# Antibody substitutions against a bacterial GIY-YIG domain protein

The target is a bacterial GIY-YIG domain-containing protein, possibly just one domain of it. The site comprises a helix and the loop after it, a few strand residues, and the C-terminal end of the chain.

Target sequence: MERRSHVYMLASRRNGTLYTGSTIDLARRIYEHRTGAMPGFTRDYGVTMLVWYEEYPRINDARIREYAIKRWRRAWKLALIEAFNPARRDLYEELGF

Starting antibody Fv: VH: QVQLVQSGAEVKKPGASVKVSCKASGYTFTYHYIHWVRQAPGQGLEWMGYILPRNGETKYHQNFKDRVTMTRDTSISTAYMELSRLRSDDTAVYYCAREGDSFPGQGGLAYWGQGTTVTVSS VL: DIVMSQSPSSLSASVGDRVTITCKSSQSIYSSITKKNLLAWYQQKPGKSPKLLIYWASNRESGVPDRFSGSGSGTDFTLTISSLQPEDFATYYCQQGYRTKTFGQGTKLEIK

Backbone model:
């Protein structure tokens, strides 16, 4: 059984800065973003609240989706989040911390 | 090597507060959650909550939500757990713990402090 | 909260015996994201801090003897000691890592 890949979006707060990424290990990647163990944009700007994710069988499929979403207007990203996570909850708890 | 060294034993009266410290070494303190777990005499382990040292984010078990405060001082790599309005059934050994390196946040608590005995008696 | 129930509460066994301890959760602790059961096993000797033995139901922590093994899925989990040694006298705890971190009540293993 192959490991599943994900595309995900982080927010700094309910209506804050958005970040889009992809990974083969969502739980570990989100942990790294939250703890600051991974240098970069999300650590520097506190963009760590998991607000959306989507599973793919292969990382290449996730990367294609990531690139598409990164080009979207902010309103389109917010619509996707609203449909998936209308309460705008931090979905971190679903990763089993 | 990872170490968690806790403050010494405490004797308290009912209604008082206690603040236990946990000094971390051998890793980057801000990169890992610190959990607090207690154990009453002859009883099992009870998870109290965690703190993320980087930003102070906490989560408390509902049984302690009204009385526990977890804090940290990143300049000295030290986490703190304060329990207020102590009762005799708060008599326990209090542990700090950190998750393991292989799969942080999901693998279990690999590193433990030596424990701090808190006795609450009139 | 997810309630973790261990069985038995205590047992006595001889050196060399195969020992089995069970742990049941009140609901599934399987993560559909990681495809792992979020269950850990700990050993605790009197006056000592707990020691992590097994994580993700079946993964042995570094330095843990291979006579310790974990199995199970969903809600039913087992810790097995294949050939009991004198140093295995201890209390054993399971713990779920899904959402909150709740422990089982413990199983005291006494060596004859």
């Amino acid at each position: 059984m192959e490991r599943r890949s994900h595309v995900y979006m982080l927010a700094s707060r309910r209506n804050g800065t958005l970040y889009t990424g992809s990974t083969i290990d969502l739980a570990r990647r989100i942990y790294e973003h939250r703890t600051g163990a991974m240098p970069g944009f999300t650590r520097d700007y506190g963009v760590t609240m998991l607000v959306w994710y989507e599973e793919y069988p292969r990382i290449n499929d996730a990367r294609i989706r990531e690139y598409a979403i990164k080009r979207w207007r902010r309103a389109w990203k917010l619509a996707l989040i609203e449909a998936f996570n209308p309460a705008r909850r931090d979905l971190y708890e679903e990763l089993g911390f | 090597q990872v170490q968690l060294v806790q403050s010494g034993a405490e004797v308290k009266k009912p209604g008082a507060s206690v603040k236990v410290s946990c000094k971390a070494s051998g890793y980057t303190f801000t990169y890992h959650y610190i959990h607090w777990v207690r154990q009453a005499p002859g009883q099992g382990l009870e998870w109290m909550g965690y703190i993320l040292p980087r930003n102070g984010e906490t989560k408390y078990h509902q049984n302690f939500k009204d009385r526990v405060t977890m804090t940290r001082d990143t300049s000295i790599s030290t986490a703190y757990m304060e329990l207020s309005r102590l009762r005799s059934d708060d008599t326990a050994v209090y542990y700090c713990a950190r998750e393991g390196d292989s799969f942080p946040g999901q693998g279990g608590l690999a590193y433990w402090g030596q424990g701090t005995t808190v006795t609450v008696s009139s | 909260d997810i309630v973790m129930s261990q069985s038995p509460s205590s047992l006595s066994a001889s050196v060399g015996d195969r020992v089995t301890i069970t742990c049941k959760s009140s609901q599934s602790i399987y993560s559909s994201i990681t495809k792992k059961n979020l269950l850990a096993w700990y050993q605790q000797k009197p006056g000592k801090s707990p020691k992590l033995l097994i994580y993700w139901a079946s993964n042995r922590e570094s330095g843990v003897p291979d006579r310790f093994s974990g199995s199970g899925s969903g809600t039913d989990f087992t810790l097995t000691i294949s050939s009991l040694q004198p140093e295995d006298f201890a209390t054993y705890y399971c713990q779920q890592g899904y959402r909150t971190k709740t422990f089982g009540q413990g199983t005291k293993l006494e060596i004859k």

Every structure and every effect on binding described here is computed rather than measured. Antibody residues carry H: or L: for the heavy or light chain and are numbered sequentially along each, while target residues have no prefix. Each variant is compared with its parent, the best design so far.

Variant 1. H:Q106W/L:L38N changes two residues facing the target's C-terminus. H:Gln106 in CDR-H3 hydrogen-bonds to the Leu95 backbone, and L:Leu38 in CDR-L1 rests against Gly96. Predicted binding is weaker, so the starting design remains the parent. Neither new side chain can be placed reliably, which leaves the cause unclear.

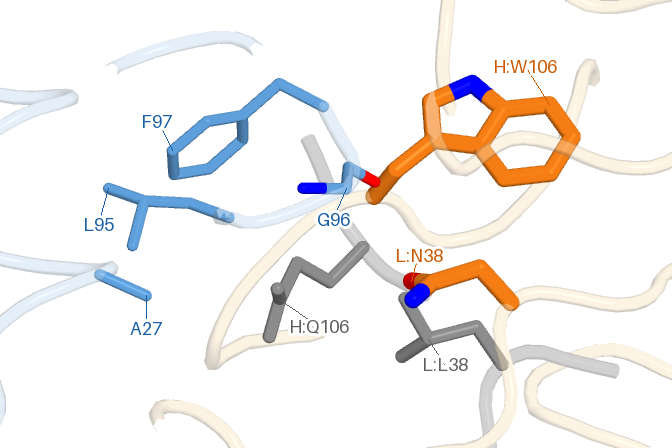
H:Q106W/L:L38N near target Leu95, Gly96 and Phe97, with old side chains gray, new ones orange and target residues blue. Here and below, any dashes link polar atoms that lie close in one sampled model; the text goes by what most predictions agree on, which may be fewer bonds.

Variant 2. In H:F103Y/L:R99K, both old residues are peripheral: H:Phe103 in CDR-H3 grazes Asp25 and Arg28, and L:Arg99 in CDR-L3 just reaches Glu93. The pair is predicted to boost binding and is carried forward. H:Tyr103 hydrogen-bonds to Asp25 and the Arg28 backbone and lies against both residues and Ala27, while L:Lys99 makes no lasting contact. A ring with a polar group may suit this charged patch, although neither substitution is tested alone.

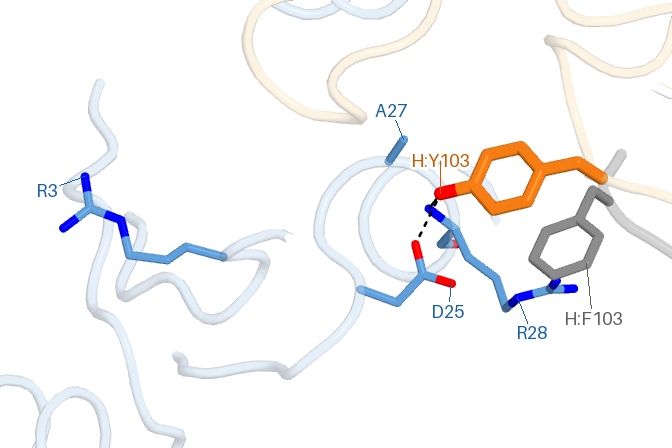
H:F103Y beside target Asp25, Ala27 and Arg28.

Variant 3. L:S31N replaces a CDR-L1 serine that only brushes Glu94. The variant ranks higher and becomes the parent. L:Asn31 hydrogen-bonds to the backbone of Glu94 and Leu95 and sits against Leu95. Its longer amide side chain probably spans a gap that the serine hydroxyl cannot.

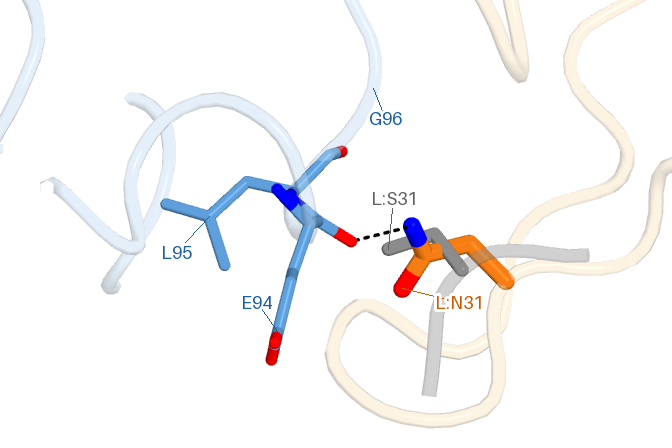
L:S31N with target Glu94, Leu95 and Gly96.

Variant 4. H:Y31F/H:Q106D removes a hydroxyl and adds a negative charge. H:Tyr31 in CDR-H1 covers Gly36 and Ala37 and bonds through its backbone to the target's Tyr31, while H:Gln106 bonds to the backbone of Leu95 and Gly96. Predicted affinity is essentially unchanged, and the parent stays. H:Phe31 keeps the tyrosine's contacts, suggesting that the hydroxyl is dispensable. H:Asp106 lies against Gly96 without the glutamine's hydrogen bonds.

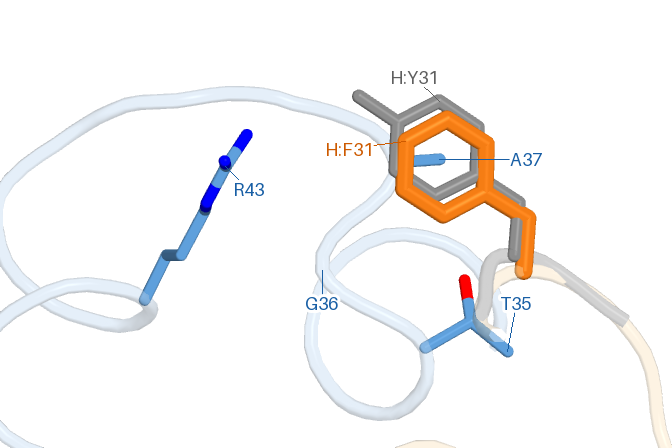
H:Y31F near target Thr35, Gly36 and Ala37.

Variant 5. H:R54H/L:K36P replaces two basic residues. H:Arg54 in CDR-H2 hydrogen-bonds to the Arg34 backbone and lies across Thr35 and Gly36, while L:Lys36 sits near the like-charged Arg3. This variant underperforms in silico and is set aside. H:His54 keeps the packing but bonds to the Thr35 backbone instead, L:Pro36 has no stable contact, and H:Tyr33 loses its bond to Arg34. Either the shorter reach of histidine or the backbone constraint of proline could be responsible.

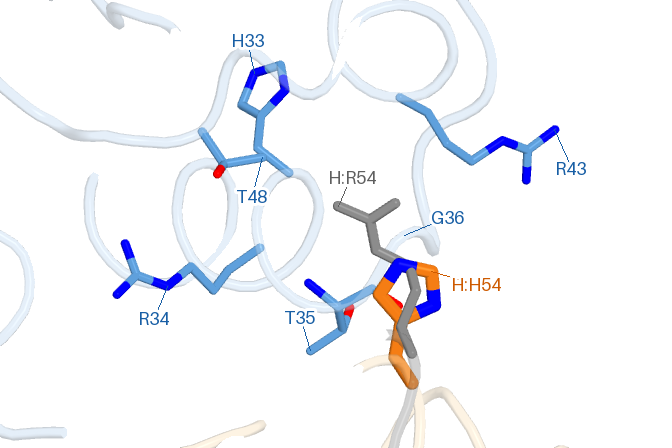
H:R54H beside target Arg34, Thr35 and Gly36.

Variant 6. L:I33L moves the branch point of a CDR-L1 side chain nestled against Tyr53, Glu94 and Leu95. Predicted affinity is lower, so isoleucine stays. L:Leu33 still meets Tyr53 and Leu95 but loses Glu94, and nearby L:Asn31 no longer presses against Leu95. Since the two isomers are similarly hydrophobic, shape seems to matter here.

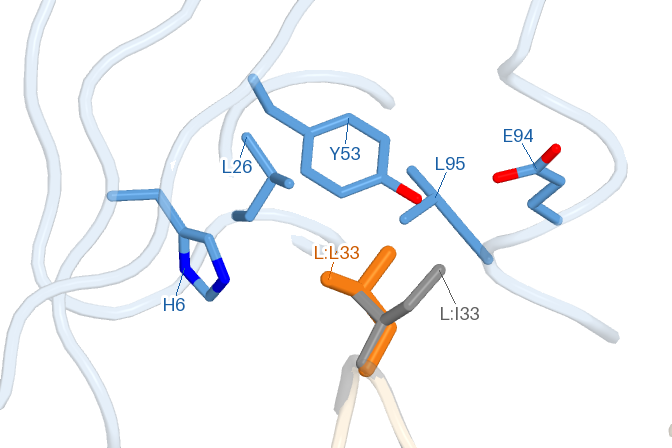
L:I33L with target Tyr53, Glu94 and Leu95.

Variant 7. H:Y103H/L:K99R revisits the positions of variant 2. H:Tyr103 contacts Asp25, Ala27 and Arg28 through hydrogen bonds and packing, whereas L:Lys99 has no persistent partner. The variant outperforms its parent in silico, and both substitutions are kept. H:His103 only skims Arg28 and the restored L:Arg99 makes no lasting contact, so local contacts do not explain the gain. Elsewhere, H:Glu57 now bonds to Tyr92 and H:Lys59 to the Phe97 backbone, which may reflect better seating of the whole interface.

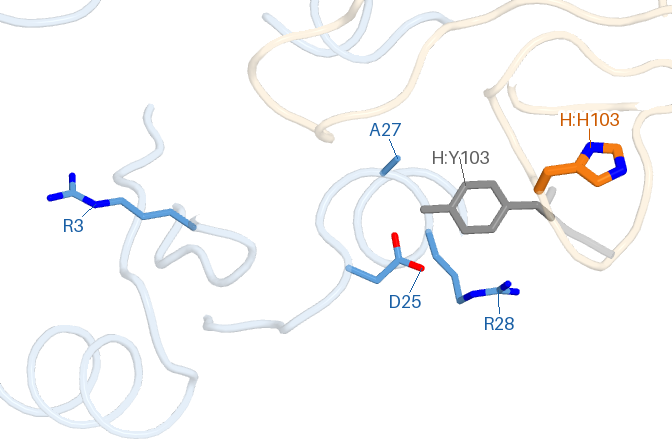
H:Y103H near target Asp25, Ala27 and Arg28.

Variant 8. L:Y30F/L:N31S alters neighbors in CDR-L1. L:Tyr30 has no consistent target contact, and L:Asn31 bonds to the Glu94 backbone. Predicted binding is far weaker, and the parent is retained. L:Phe30 remains unengaged, L:Ser31 scarcely reaches Glu94, and the bonds just gained by H:Glu57 and H:Lys59 disappear. Variant 3 points to the loss of asparagine as a likely cause, though L:Y30F may contribute.

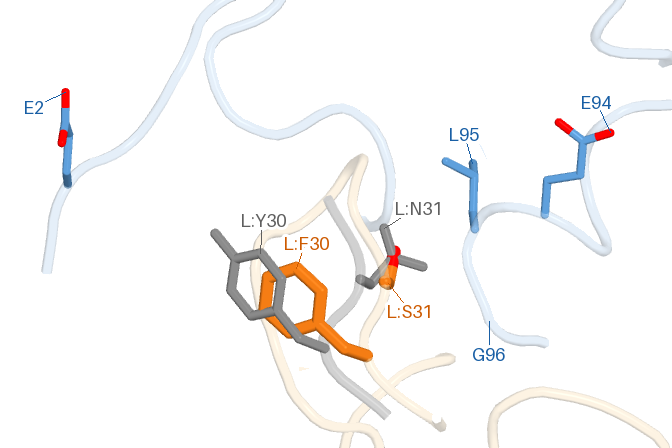
L:Y30F/L:N31S with target Glu2, Glu94 and Leu95.

Variant 9. L:K101V replaces a CDR-L3 lysine that hydrogen-bonds to the Gly96 backbone. It ranks about level with the parent and is not adopted. L:Val101 leans against Phe97, as does H:His35. New packing around this terminal ring may offset the lost hydrogen bond.

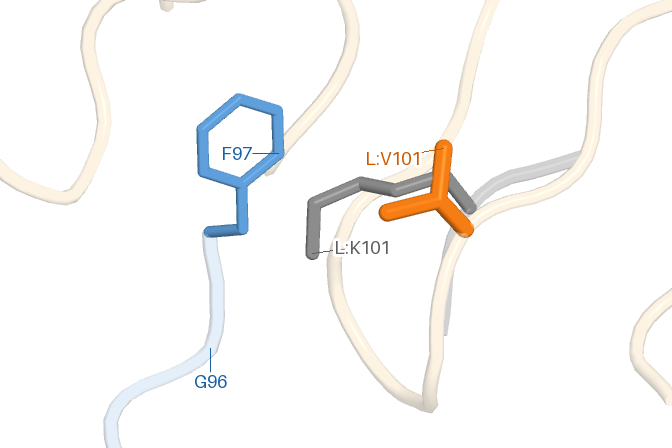
L:K101V beside target Gly96 and Phe97.

Variant 10. H:P104L/L:K35G changes H:Pro104, which fits against Arg28 and Tyr31, and L:Lys35, which forms a salt bridge with Glu55. Predicted binding hardly moves, and the parent stays. H:Leu104 keeps the Tyr31 contact, while L:Gly35 loses the bridge and only grazes Arg4. Leucine may be an adequate nonpolar stand-in for proline, but a pair can hide opposing effects.

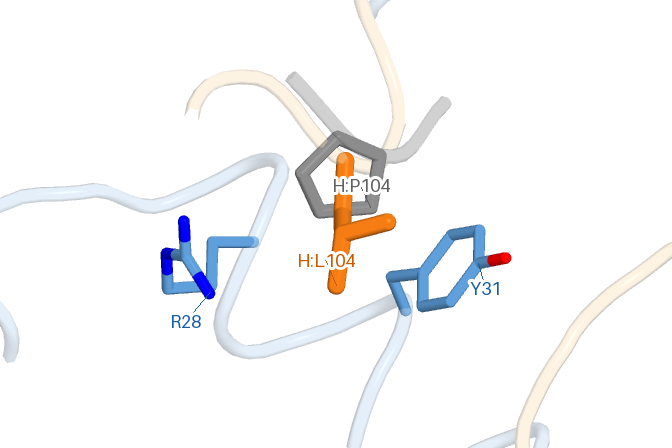
H:P104L with target Arg28 and Tyr31.

Variant 11. H:R54F/L:L38F introduces two aromatic rings. H:Arg54 bonds to the Arg34 backbone and covers Thr35 and Gly36, while L:Leu38 lightly touches Leu95 and Gly96. The pair is predicted to diminish binding and is dropped. H:Phe54 lies against Thr35, Gly36 and Arg43, and L:Phe38 against Gly96. As in variant 5, the bonds from H:Arg54 and H:Tyr33 to Arg34 are gone. That is a plausible cost, though the light-chain substitution could also matter.

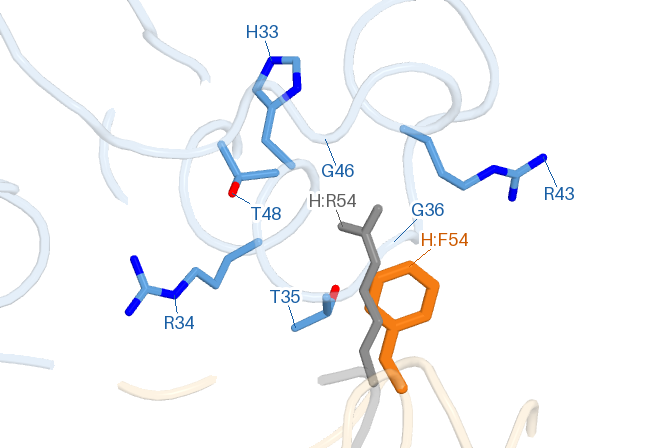
H:R54F near target Arg34, Thr35, Gly36 and Arg43.

Variant 12. L:L38H changes only the leucine at the edge of Leu95 and Gly96. The variant ranks lower, so leucine is kept. L:His38 settles against Gly96, but H:Tyr33 loses Phe97 and H:Glu57 loses Tyr92. Variants with asparagine, phenylalanine and histidine here all underperform in silico, suggesting that an aliphatic side chain best accommodates the target's tail, although only histidine is tested alone.

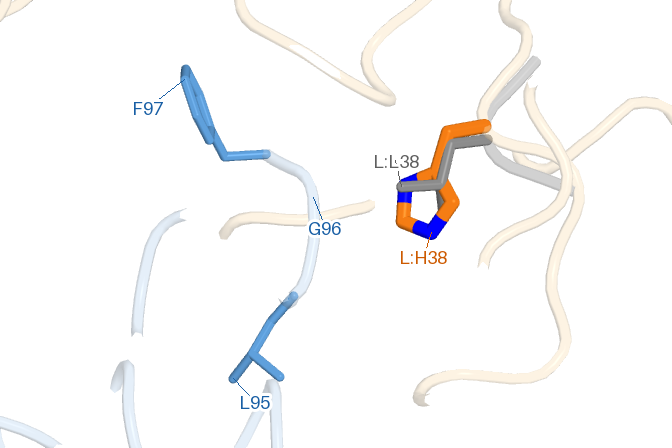
L:L38H beside target Leu95, Gly96 and Phe97.

Variant 13. L:K35G, now on its own, removes the lysine that pairs with Glu55. Predicted affinity is about the same, and the parent is unchanged. L:Gly35 brushes Arg4, while L:Tyr30 gains a hydrogen bond to Arg4 and the L:Ile33 backbone gains one to His6. Either the salt bridge adds little or these bonds compensate. The result also implies that H:P104L is roughly neutral in variant 10.

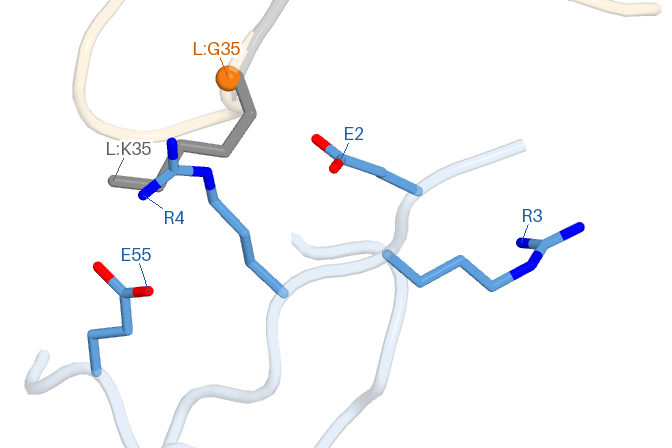
L:K35G with target Arg4 and Glu55.

Variant 14. H:Y33K/H:Y50R exchanges two tyrosines for basic residues. H:Tyr33 lies against Tyr31 and Phe97 and hydrogen-bonds to Arg34, and H:Tyr50 also meets Phe97. The variant ranks far lower and is discarded. H:Lys33 retains only its Tyr31 contacts, H:Arg50 hardly reaches Tyr92 and Phe97, and the salt bridge from H:Lys59 to Glu93 breaks. Lost aromatic packing and added positive charge near Arg34 are likely causes, but the two substitutions cannot be separated.

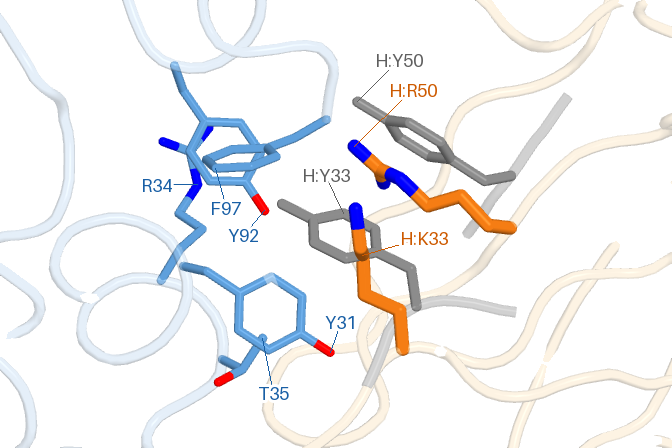
H:Y33K/H:Y50R among target Tyr31, Arg34, Tyr92 and Phe97.

Variant 15. L:T34S/L:Y98L trims two residues with faint contacts, L:Thr34 to Ala27 and Leu95 and L:Tyr98 to Gly96. The variant performs much like its parent in silico and is not carried forward. L:Ser34 skims Ala27, and L:Leu98 skims Glu93 and Gly96. Both positions remain marginal, which probably explains their tolerance.

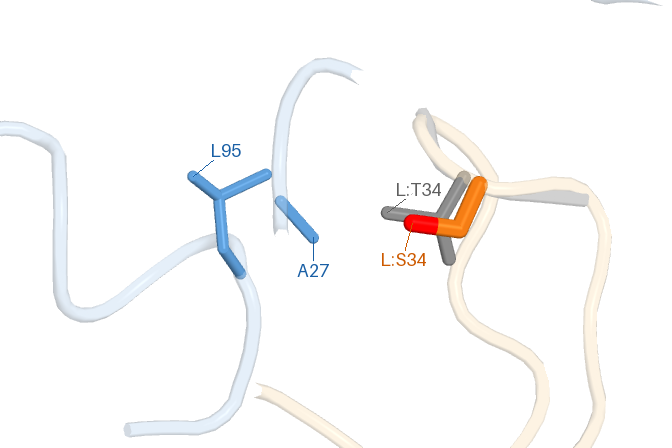
L:T34S near target Ala27 and Leu95.

Variant 16. H:P104T puts a small polar residue in place of the proline resting on Arg28 and Tyr31. Predicted binding is weaker, and proline stays. H:Thr104 keeps the Tyr31 contact and hydrogen-bonds to Arg28, yet H:Glu57 and H:Lys59 lose their bonds to Tyr92 and Phe97. Those bonds also vanish in variant 10 without penalty, so a preference for a nonpolar side chain beside Tyr31 is the likelier explanation.

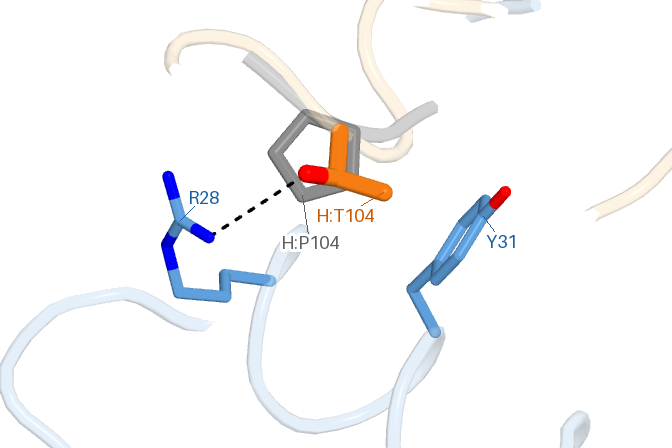
H:P104T beside target Arg28 and Tyr31.

The best design overall is variant 7: VH: QVQLVQSGAEVKKPGASVKVSCKASGYTFTYHYIHWVRQAPGQGLEWMGYILPRNGETKYHQNFKDRVTMTRDTSISTAYMELSRLRSDDTAVYYCAREGDSHPGQGGLAYWGQGTTVTVSS VL: DIVMSQSPSSLSASVGDRVTITCKSSQSIYNSITKKNLLAWYQQKPGKSPKLLIYWASNRESGVPDRFSGSGSGTDFTLTISSLQPEDFATYYCQQGYRTKTFGQGTKLEIK

It differs from the start by H:F103H/L:S31N, since L:Arg99 has been restored. It ranks far higher than the starting design, and its interface is predicted with moderate confidence.

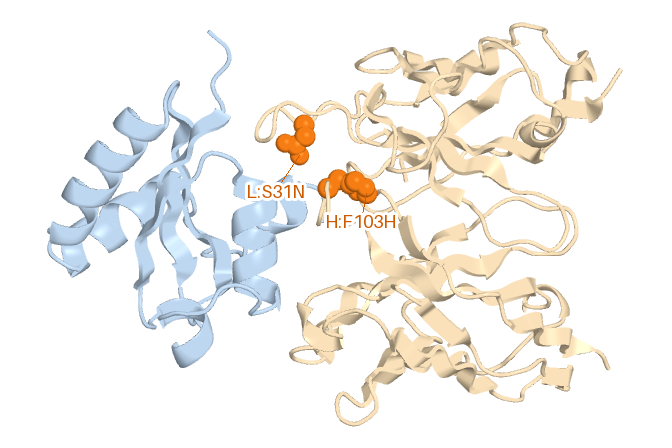
The final complex, with the target pale blue, the antibody pale orange and side chains that differ from the start as orange spheres.

Against this target, the predictions favor a binder that holds both the helix around Tyr31 and the C-terminal tail. Aromatic H:Tyr33 and H:Tyr50 pack against Phe97, with H:Tyr33 also reaching Tyr31 and Arg34. Around them, H:Arg54 donates a hydrogen bond to the Arg34 backbone, and H:Glu57 and H:Lys59 pair with the opposite charges of Arg34 and Glu93. In CDR-H3, the favored choices are a nonpolar residue at H:104 and a polar ring at H:103, though the latter always changes together with L:99. The clearest light-chain preferences are asparagine at L:31 to reach the Glu94 backbone, isoleucine at L:33 against Tyr53 and Leu95, and leucine at L:38.

The substitutions tried at H:31, L:34, L:35, L:98 and L:101 appear tolerated. The predictions argue against serine at L:31, leucine at L:33, histidine at L:38 and threonine at H:104. On the evidence of paired substitutions, they also disfavor replacing H:Arg54 or putting positive charges in place of H:Tyr33 and H:Tyr50.